# Nanobody designs against a Vibrio mobile element protein

The target was a mobile element protein from Vibrio, and the sequence used may represent one domain of it. Its binding site was largely helical, with a hydrophobic patch bordered by loops and charged side chains.

Target sequence: MSDKELEVRPYDPLYKQNLKRKNLKLVTEAGYIPTCLAEFHYRIRKENHIIDFYPSTETWIIVSNDHTKPRFGMLSMIRFLDKI

Starting nanobody (VHH): EVQLVESGGGLVQPGGSLTLSCAASGFTISSDIMAWYRQAPGKKRELVAGIFPRGGTFYMDSVKGRFTISRDNAKNSVYLQMNSLRAEDTAVYYCATISGGDGYGDDDYGEKDLWGQGTLVTVSS

A model of the two together, with the target as the first chain:
């Protein structure tokens, strides 16, 4: 990441869509089938947990527990899901 | 007492094949995301391939179609089959767990990544 603070990345109008596609595939490969709530907003229900996530920013939230702080990383979300 | 031990590295010609093994001891891998990373001299360590507890896999783009990660929970082991090897694949390969901690709140006490000591793969004519 250190080298990227000095570079300007060209505008990529498909960046959000490509990252979304990659991350949705990752979640599916992990064995979870998310529900689409909106174009960039998805939900997984497992056990007594409801998880919302945003694959274009890799942000996720445990909504079933009182809307706690946002969390980051699709692999971290998947690991959480695997452990519950 | 918990550890990951890689084996199977060596010298191979371009276009050749090699199988890496990773044996876990002191814990059971059945519920962990397991991965292979590699680090070439002078380069940053990079994720090569990963495998979920339920069997799904993911790969970096440059190894897709050539490398296959697999797990055998009965043997508490993970494997990396490397085919069509290229000089660019030369690196020390590490087996690791992927922990999910993001540094926020009650998930900060999660498990840390475990790493093996590495096994050297050299692809050279």
């Amino acid at each position: 990441m250190s080298d990227k603070e000095l570079e300007v990345r060209p505008y990529d109008p498909l960046y959000k869509q490509n990252l979304k596609r990659k991350n949705l595939k990752l979640v599916t490969e992990a064995g979870y089938i998310p529900t689409c709530l909106a174009e960039f907003h998805y939900r997984i229900r497992k056990e007594n947990h409801i998880i919302d996530f945003y694959p274009s920013t890799e942000t996720w939230i445990i909504v079933s527990n009182d809307h706690t702080k946002p969390r980051f990383g699709m692999l971290s979300m998947i690991r959480f899901l695997d452990k519950i | 007492e918990v550890q990951l031990v890689e084996s199977g590295g060596g010298l191979v010609q371009p276009g050749g094949s090699l199988t890496l093994s990773c044996a876990a001891s002191g814990f059971t891998i059945s519920s962990d995301i397991m991965a292979w990373y590699r680090q070439a001299p002078g380069k940053k360590r990079e994720l090569v391939a990963g495998i979920f507890p339920r069997g799904g896999t993911f790969y970096m783009d440059s190894v897709k179609g050539r490398f296959t990660i697999s797990r055998d929970n009965a043997k508490n082991s993970v494997y990396l089959q490397m085919n069509s090897l290229r000089a660019e694949d030369t690196a020390v390969y590490y087996c690791a767990t992927i922990s999910g901690g993001d540094g926020y709140g009650d998930d900060d006490y999660g498990e840390k990544d475990l790493w093996g000591q590495g096994t050297l793969v050299t692809v050279s004519s």

Residues are numbered sequentially along each chain, not by an antibody scheme. Every structure and change in binding described here was computed, and none was measured.

In the starting model, the binder's second recognition loop, CDR2, laid Phe52 and Phe58 over target Leu26 and Leu75. Acidic residues in CDR1 and CDR3 paired with target Arg71, Arg79 and Lys83. All substitutions were in the binder, and each design was built from and compared with the working design, the best one up to that point.

## CDR3 and the neighbouring CDR2 contacts

Design 1 combined Gly100Ala, Asp102Lys and Tyr104Ala. Asp102 had hydrogen-bonded to the backbone of target Phe72, while Gly100 grazed target Ser76 and Arg79, and Tyr104 grazed target Lys69 and Arg71. The set was predicted to be deleterious. No reliable pose emerged, though a lysine may have been unwelcome beside this basic stretch of the target.

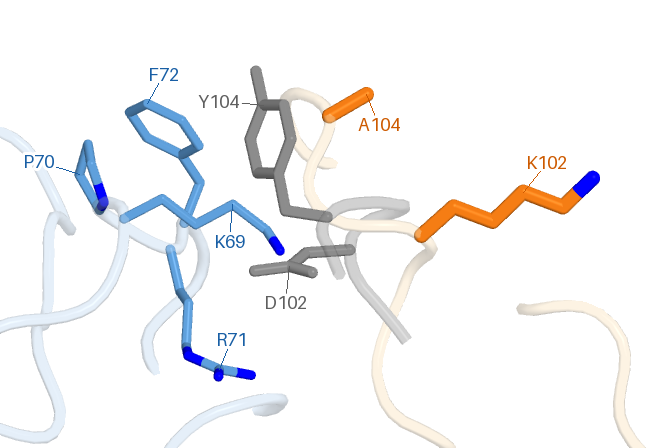
Tyr104Ala and Asp102Lys are overlaid on the earlier pose near target Lys69, Arg71 and Phe72, with old side chains gray, new ones orange and target residues blue. The close-ups each come from a single predicted structure, whose polar contacts are dashed; the text goes by what most predictions agree on, which may be fewer bonds.

Design 2 carried Phe52Leu, Phe58Met and Ser99Arg. Phe52 had rested against target Leu26, Glu29, Ala30, Leu75 and Ile78, Phe58 shared those leucines, and Ser99 brushed target Arg79. The predicted effect was deleterious, and the binder could not be placed with confidence. The replacements may have covered the hydrophobic patch less well than aromatic rings, or Arg99 may have repelled target Arg79.

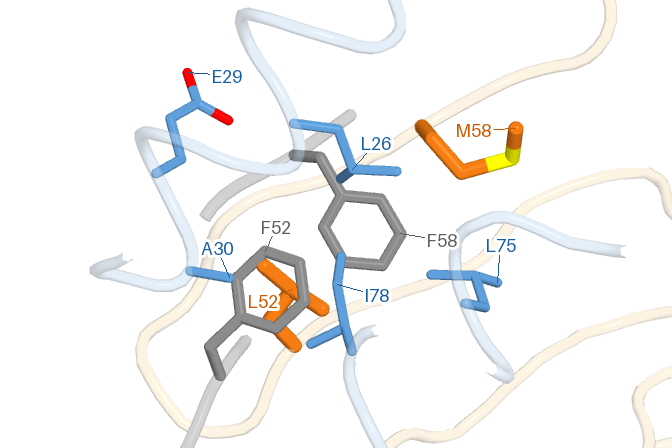
Phe52Leu and Phe58Met are shown with target Leu26, Leu75 and Ile78.

In design 3, Ser99Asp and Gly100Leu replaced residues that lightly touched target Arg79 and, for the glycine, Ser76. The pair was predicted to be deleterious. The pose was uncertain, but losing glycine's small size and backbone freedom could have outweighed any attraction between the aspartate and target Arg79.

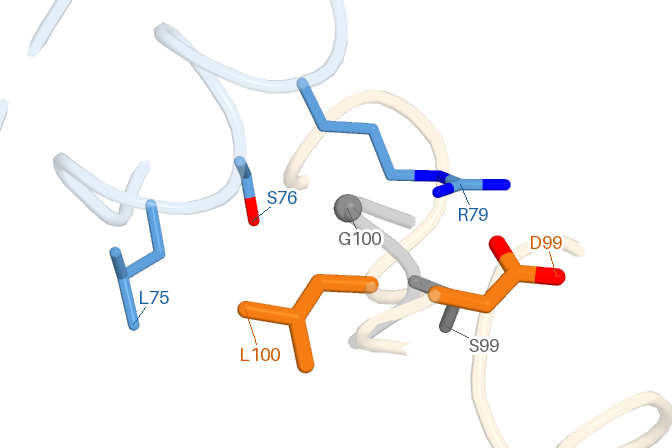
Gly100Leu and Ser99Asp appear beside target Leu75, Ser76 and Arg79.

Design 4 introduced Arg54Leu, Phe58Trp and Glu111Trp. Arg54 had hydrogen-bonded to the backbone of target Gly31 and leaned on target Tyr32, Phe58 covered target Leu26 and Leu75, and Glu111 formed a salt bridge with target Arg79. Together they were predicted to be strongly deleterious. With no dependable pose, lost polar contacts and crowding by tryptophan both remained possible causes.

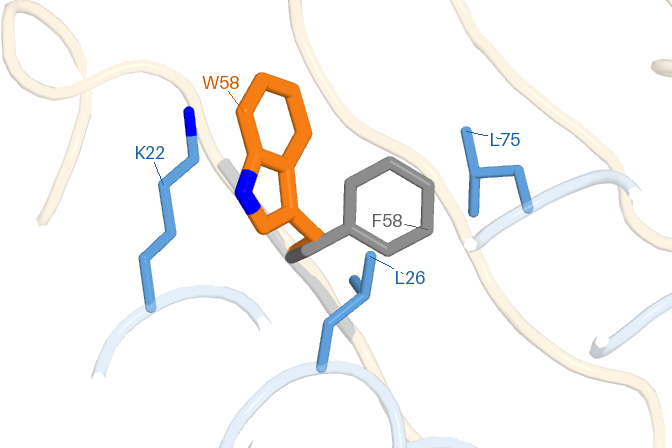
Phe58Trp is overlaid on the earlier pose with target Lys22, Leu26 and Leu75.

Gly56Ala, Gly100Arg and Glu111Asn made up design 5. Gly56 had skimmed target Glu29, Gly100 lay by target Ser76 and Arg79, and Glu111 paired with that arginine. A strongly deleterious effect was predicted, and the binding geometry was unresolved. Adding a positive charge and removing a negative one near target Arg79 was a plausible cause.

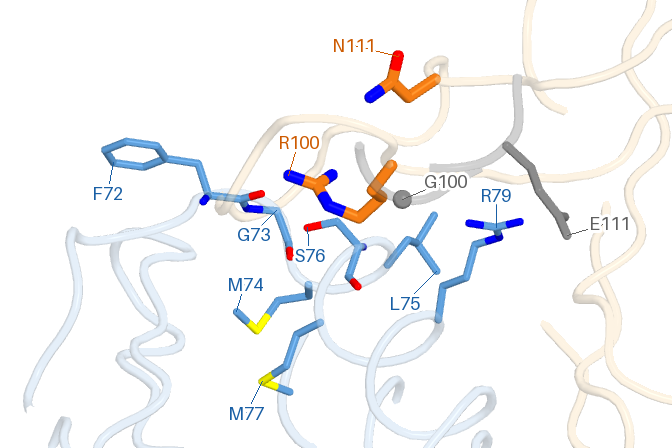
Gly100Arg and Glu111Asn are overlaid on the earlier pose near target Phe72, Ser76 and Arg79.

## CDR1, CDR2 and the target's C-terminal helix

Design 6 paired Ser31Thr with Pro53Val. Ser31 had made slight contact with target Lys83, and Pro53 sat against target Asp82. The pair was predicted to be strongly beneficial, and this became the working design. Thr31 now grazed target Arg79, Val53 still met target Asp82, and binder Lys64 came near the like charge of target Lys25. These contacts did not explain the gain, although replacing proline may have let CDR2 settle more favorably.

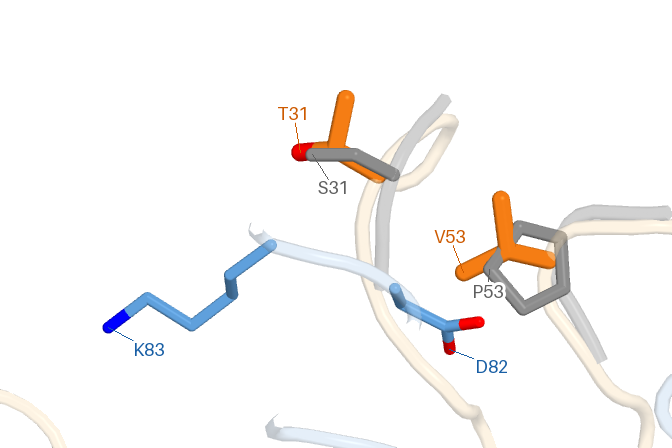
Ser31Thr and Pro53Val are shown with target Asp82 and Lys83.

Design 7 added Ile33Leu, Val53Ile and Tyr104Trp. Ile33 had pressed against target Ile78 and Arg79, Val53 met target Asp82, and Tyr104 just reached target Pro70. The predicted result was strongly deleterious. Ile53 kept its contact and Trp104 settled against target Pro70 and Arg71, but Leu33 only skimmed target Leu75 and Ile78. Looser packing at binder position 33 may have cost more than the tryptophan supplied.

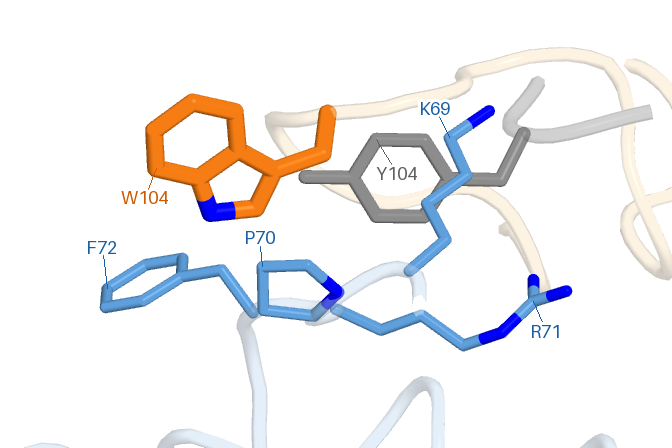
Tyr104Trp appears near target Pro70 and Arg71, with the old binder laid onto the new pose.

## The outer part of CDR3

Design 8 made Asp108Thr and Tyr109Arg, at positions with no persistent target contact. The change was predicted to be about neutral and was not kept. Neither new residue engaged the target steadily, which probably explained why the shift in charge was tolerated.

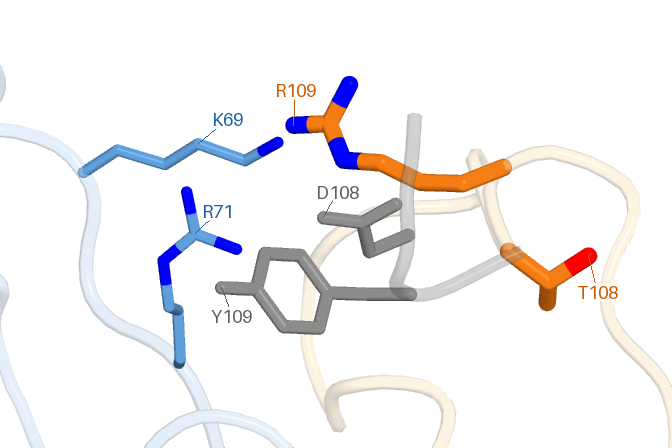
Asp108Thr and Tyr109Arg appear with target Lys69 and Arg71, with the old binder laid onto the new pose.

## The hydrophobic patch and its rim

Design 9 combined Asp32Arg and Phe52Tyr. In the working design, Asp32 formed a salt bridge with target Arg79 and Phe52 covered the hydrophobic patch. These substitutions were predicted to be strongly deleterious. In a shifted pose, Tyr52 retained the packing and hydrogen-bonded to the backbone of target Leu26, while binder Thr31 and Ser99 gained backbone hydrogen bonds to target Arg79 and Ser76, respectively. Arg32, however, lay against target Arg79, so repulsion probably replaced attraction. Burying the tyrosine hydroxyl may also have carried a cost.

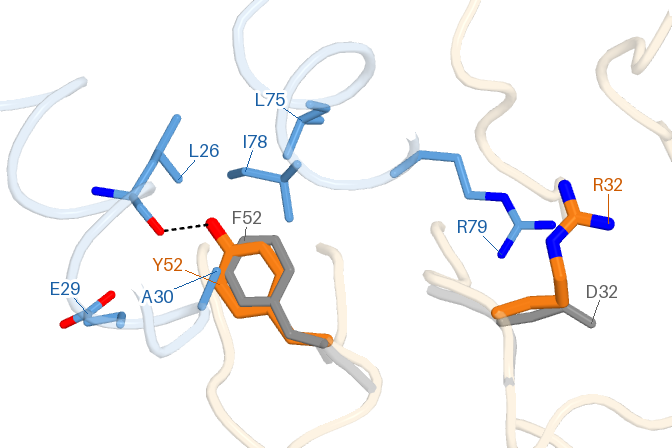
Phe52Tyr and Asp32Arg are shown with target Leu26, Leu75 and Arg79.

Design 10 carried Arg54Gly, Asp108Pro and Glu111Pro. Arg54 had engaged target Gly31 and Tyr32, Glu111 paired with target Arg79, and Asp108 had no regular partner. The prediction was strongly deleterious, with no trustworthy pose. Lost side-chain contacts or a CDR3 distorted by prolines could each have been responsible.

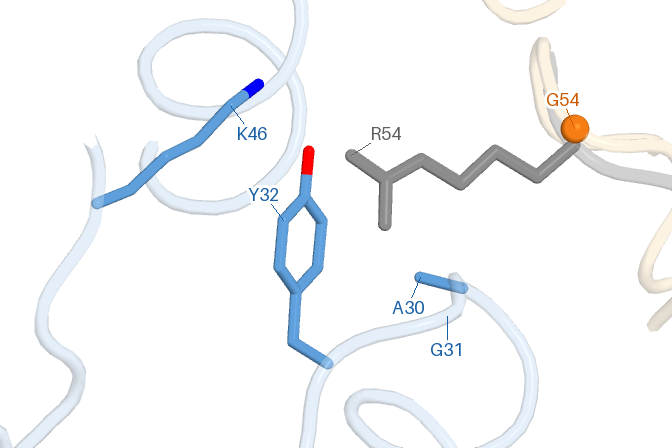
Arg54Gly is shown beside target Gly31, Tyr32 and Lys46.

In design 11, Phe52Arg replaced the ring on the hydrophobic patch, and Ser99Asn changed a residue with a backbone hydrogen bond to target Arg79. This was predicted to be deleterious. The binder moved, with Arg52 bonding to the backbone of target Ala30 and pairing with target Asp82, Asn99 bonding to target Lys83, and binder Leu47 meeting target Leu26 and Leu75. Val53 lost target Asp82, and Arg54 lost target Gly31 and Tyr32. A charge at position 52 probably favored polar partners and displaced CDR2.

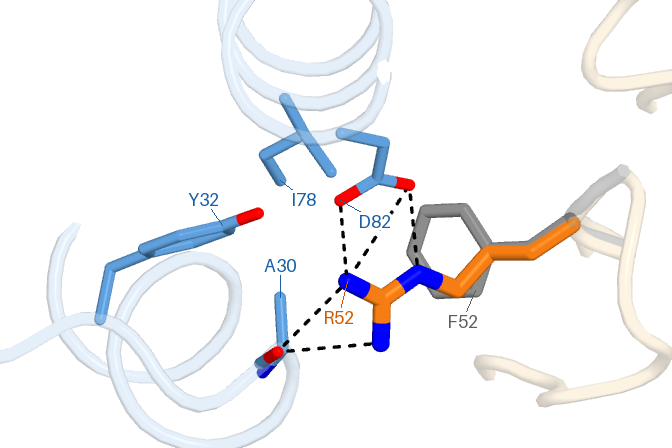
Phe52Arg appears with target Ala30, Tyr32 and Asp82, with the old binder laid onto the new pose.

Design 12 introduced Arg54Leu, Gly56Arg and Tyr109Trp. Arg54 had held target Gly31 and Tyr32, Gly56 brushed target Glu29, and Tyr109 made no lasting contact. The combination was predicted to be strongly deleterious and gave no convincing pose. Leucine could not supply arginine's side-chain hydrogen bond, and a large residue at position 56 may have strained the loop.

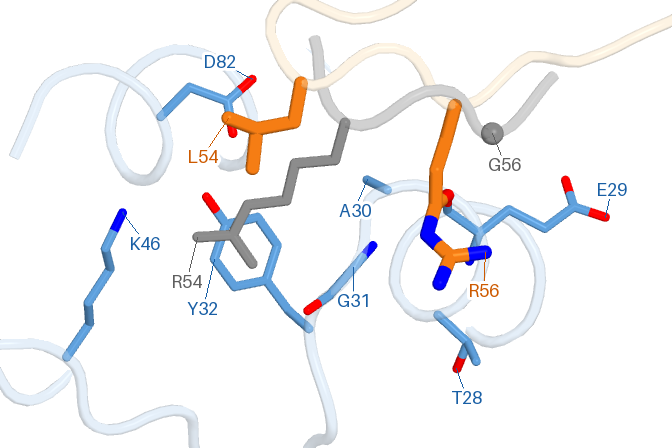
Arg54Leu and Gly56Arg are shown with target Glu29, Gly31 and Tyr32.

## The charged borders of the site

Design 13 comprised Asp32Glu, Asp106Arg and Asp113Asn. Asp32 had paired with target Arg79 and Asp106 with target Arg71, while Asp113 had no stable contact. A beneficial effect was predicted, and all three substitutions entered the working design. The pose shifted, Glu32 bridged both target Arg79 and Lys83, Arg106 lay against target Phe72, and Asn113 remained unengaged. Glutamate's longer reach may have helped, though its contribution was not isolated.

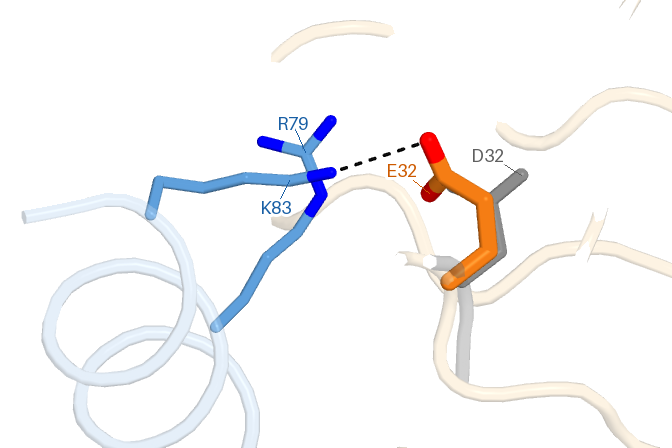
Asp32Glu is shown with target Arg79 and Lys83.

Arg54Phe, Gly56Asn and Ile98Met formed design 14. Arg54 still held target Gly31 and Tyr32 near the like charge of target Lys46, and Gly56 grazed target Glu29. Ile98 touched target Leu75 and made a backbone hydrogen bond to target Arg79. The set was predicted to be strongly deleterious. No pose was reliable, but any relief of repulsion at position 54 was apparently too small to offset the other effects.

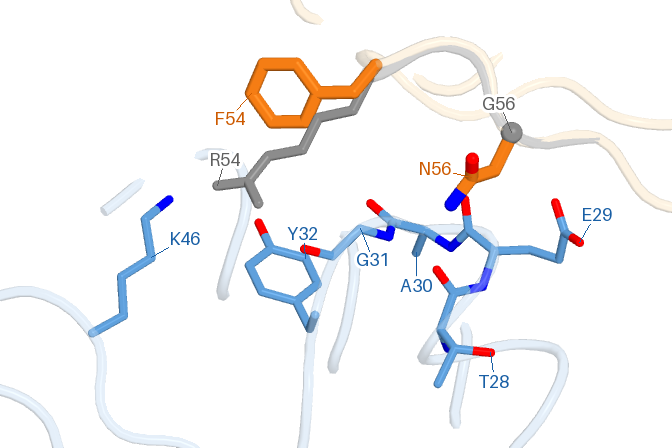
Arg54Phe and Gly56Asn are overlaid on the earlier pose near target Glu29, Gly31, Tyr32 and Lys46.

Design 15 combined Thr31Tyr, Gly100Pro and Arg106Leu. Thr31 had a backbone hydrogen bond to target Lys83, Gly100 skimmed target Ser76 and Arg79, and Arg106 rested on target Phe72. The predicted effect was strongly deleterious. Tyr31 kept the bond and Pro100 pressed against target Arg79, while Leu106 found no steady partner. Proline may have imposed an unfavorable backbone shape despite its closer contact.

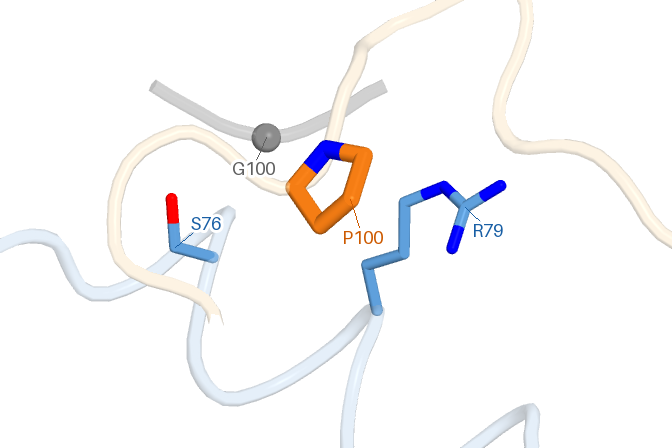
Gly100Pro is shown beside target Ser76 and Arg79.

In design 16, Ile33Leu and Arg106Ser replaced residues lying against target Arg79 and Phe72, respectively. The pair was predicted to be deleterious. Leu33 met target Leu75 instead, and Ser106 scarcely reached target Phe72. As in design 7, leucine failed to reproduce isoleucine's contact with target Arg79, suggesting that side-chain branching mattered here.

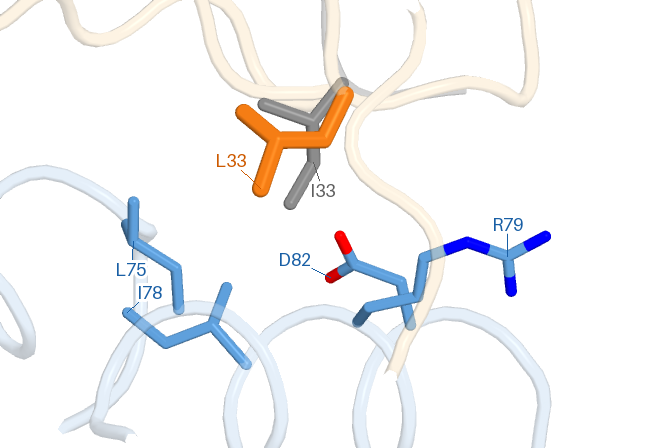
Ile33Leu is shown with target Leu75, Ile78 and Arg79.

Design 17 paired Arg54Phe with Glu111Asp. Arg54 had its contacts with target Gly31 and Tyr32, whereas Glu111 no longer had a consistent partner. The outcome was predicted to be strongly deleterious. Phe54 only brushed target Ala30, Tyr32 and Asp82, Asp111 stayed unengaged, and binder Asp107 gained a hydrogen bond to target Ser76. Losing the arginine's hydrogen bond and packing was the likeliest cause, although Asp111 could have altered CDR3 indirectly.

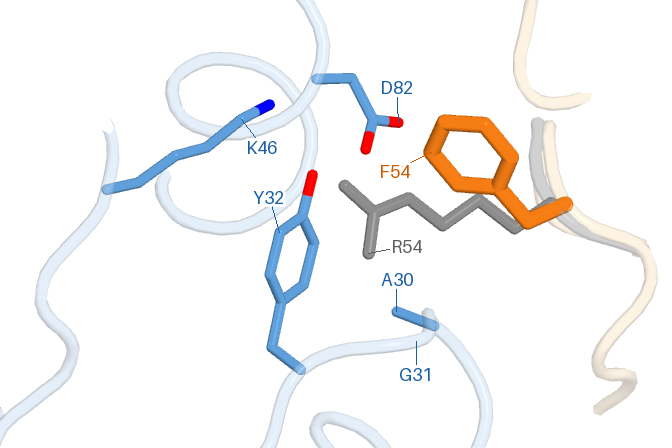
Arg54Phe is shown with target Ala30, Gly31, Tyr32 and Asp82.

## The middle of CDR3

Design 18 carried Asp102Ser, Gly103Val and Arg106Asp. Asp102 and Gly103 had no persistent contacts in the working design, and Arg106 lay on target Phe72. The set was predicted to be beneficial and was kept. In a shifted pose, Ser102 hydrogen-bonded to target Glu58, Val103 covered target Leu26 and Leu75, and binder Gly101 formed backbone-to-backbone hydrogen bonds with target Met74, Leu75 and Ser76. Asp106 had no steady contact, Glu32 lost its bridge to target Arg79, and binder Lys64 left the vicinity of target Lys25. Better seating of CDR3 on the hydrophobic patch probably outweighed the lost contacts.

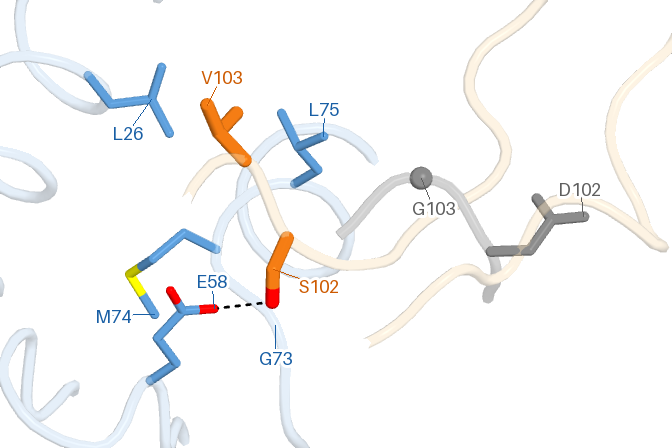
Gly103Val and Asp102Ser appear with target Leu26, Glu58 and Leu75, with the old binder laid onto the new pose.

## The whole interface

Design 18 was the best overall, and its substitutions together were predicted to be strongly beneficial relative to the start. It retained Ser31Thr, Asp32Glu, Pro53Val, Asp102Ser, Gly103Val and Asp113Asn, with position 106 back at its original aspartate.

Final sequence: EVQLVESGGGLVQPGGSLTLSCAASGFTISTEIMAWYRQAPGKKRELVAGIFVRGGTFYMDSVKGRFTISRDNAKNSVYLQMNSLRAEDTAVYYCATISGGSVYGDDDYGEKNLWGQGTLVTVSS

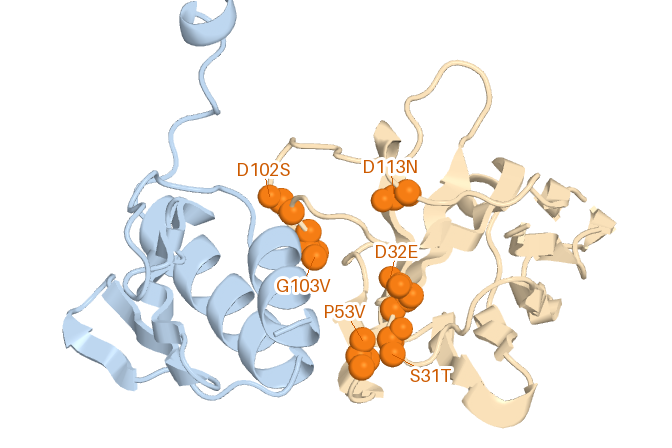
The final complex is shown with the target pale blue, the binder pale orange and side chains that differ from the start as orange spheres.

The predictions favored nonpolar cover over target Leu26, Leu75 and Ile78, supplied by aromatic rings at binder positions 52 and 58 and branched side chains at 98 and 103. Along the target's C-terminal helix, they favored an acid at binder position 32 facing target Lys83 or Arg79, isoleucine at 33 against target Arg79, and valine at 53 against target Asp82, introduced together with binder Thr31. At the rim, they favored binder Arg54 against target Gly31 and Tyr32, despite nearby target Lys46. The preferred CDR3 offered the backbone of Gly101 to the start of that helix, the small hydroxyl side chain of Ser102 to target Glu58, and the ring of Tyr104 to target Leu19 and Lys22.

The predictions disfavored added positive charge near target Arg79, and every design that replaced binder Ile33, Phe52, Arg54, Gly56, Phe58, Gly100 or Glu111. Because substitutions always came in groups, these preferences were inferences about individual positions. New contacts alone were not enough: the favored designs kept the CDR2 rings and arginine seated on the target.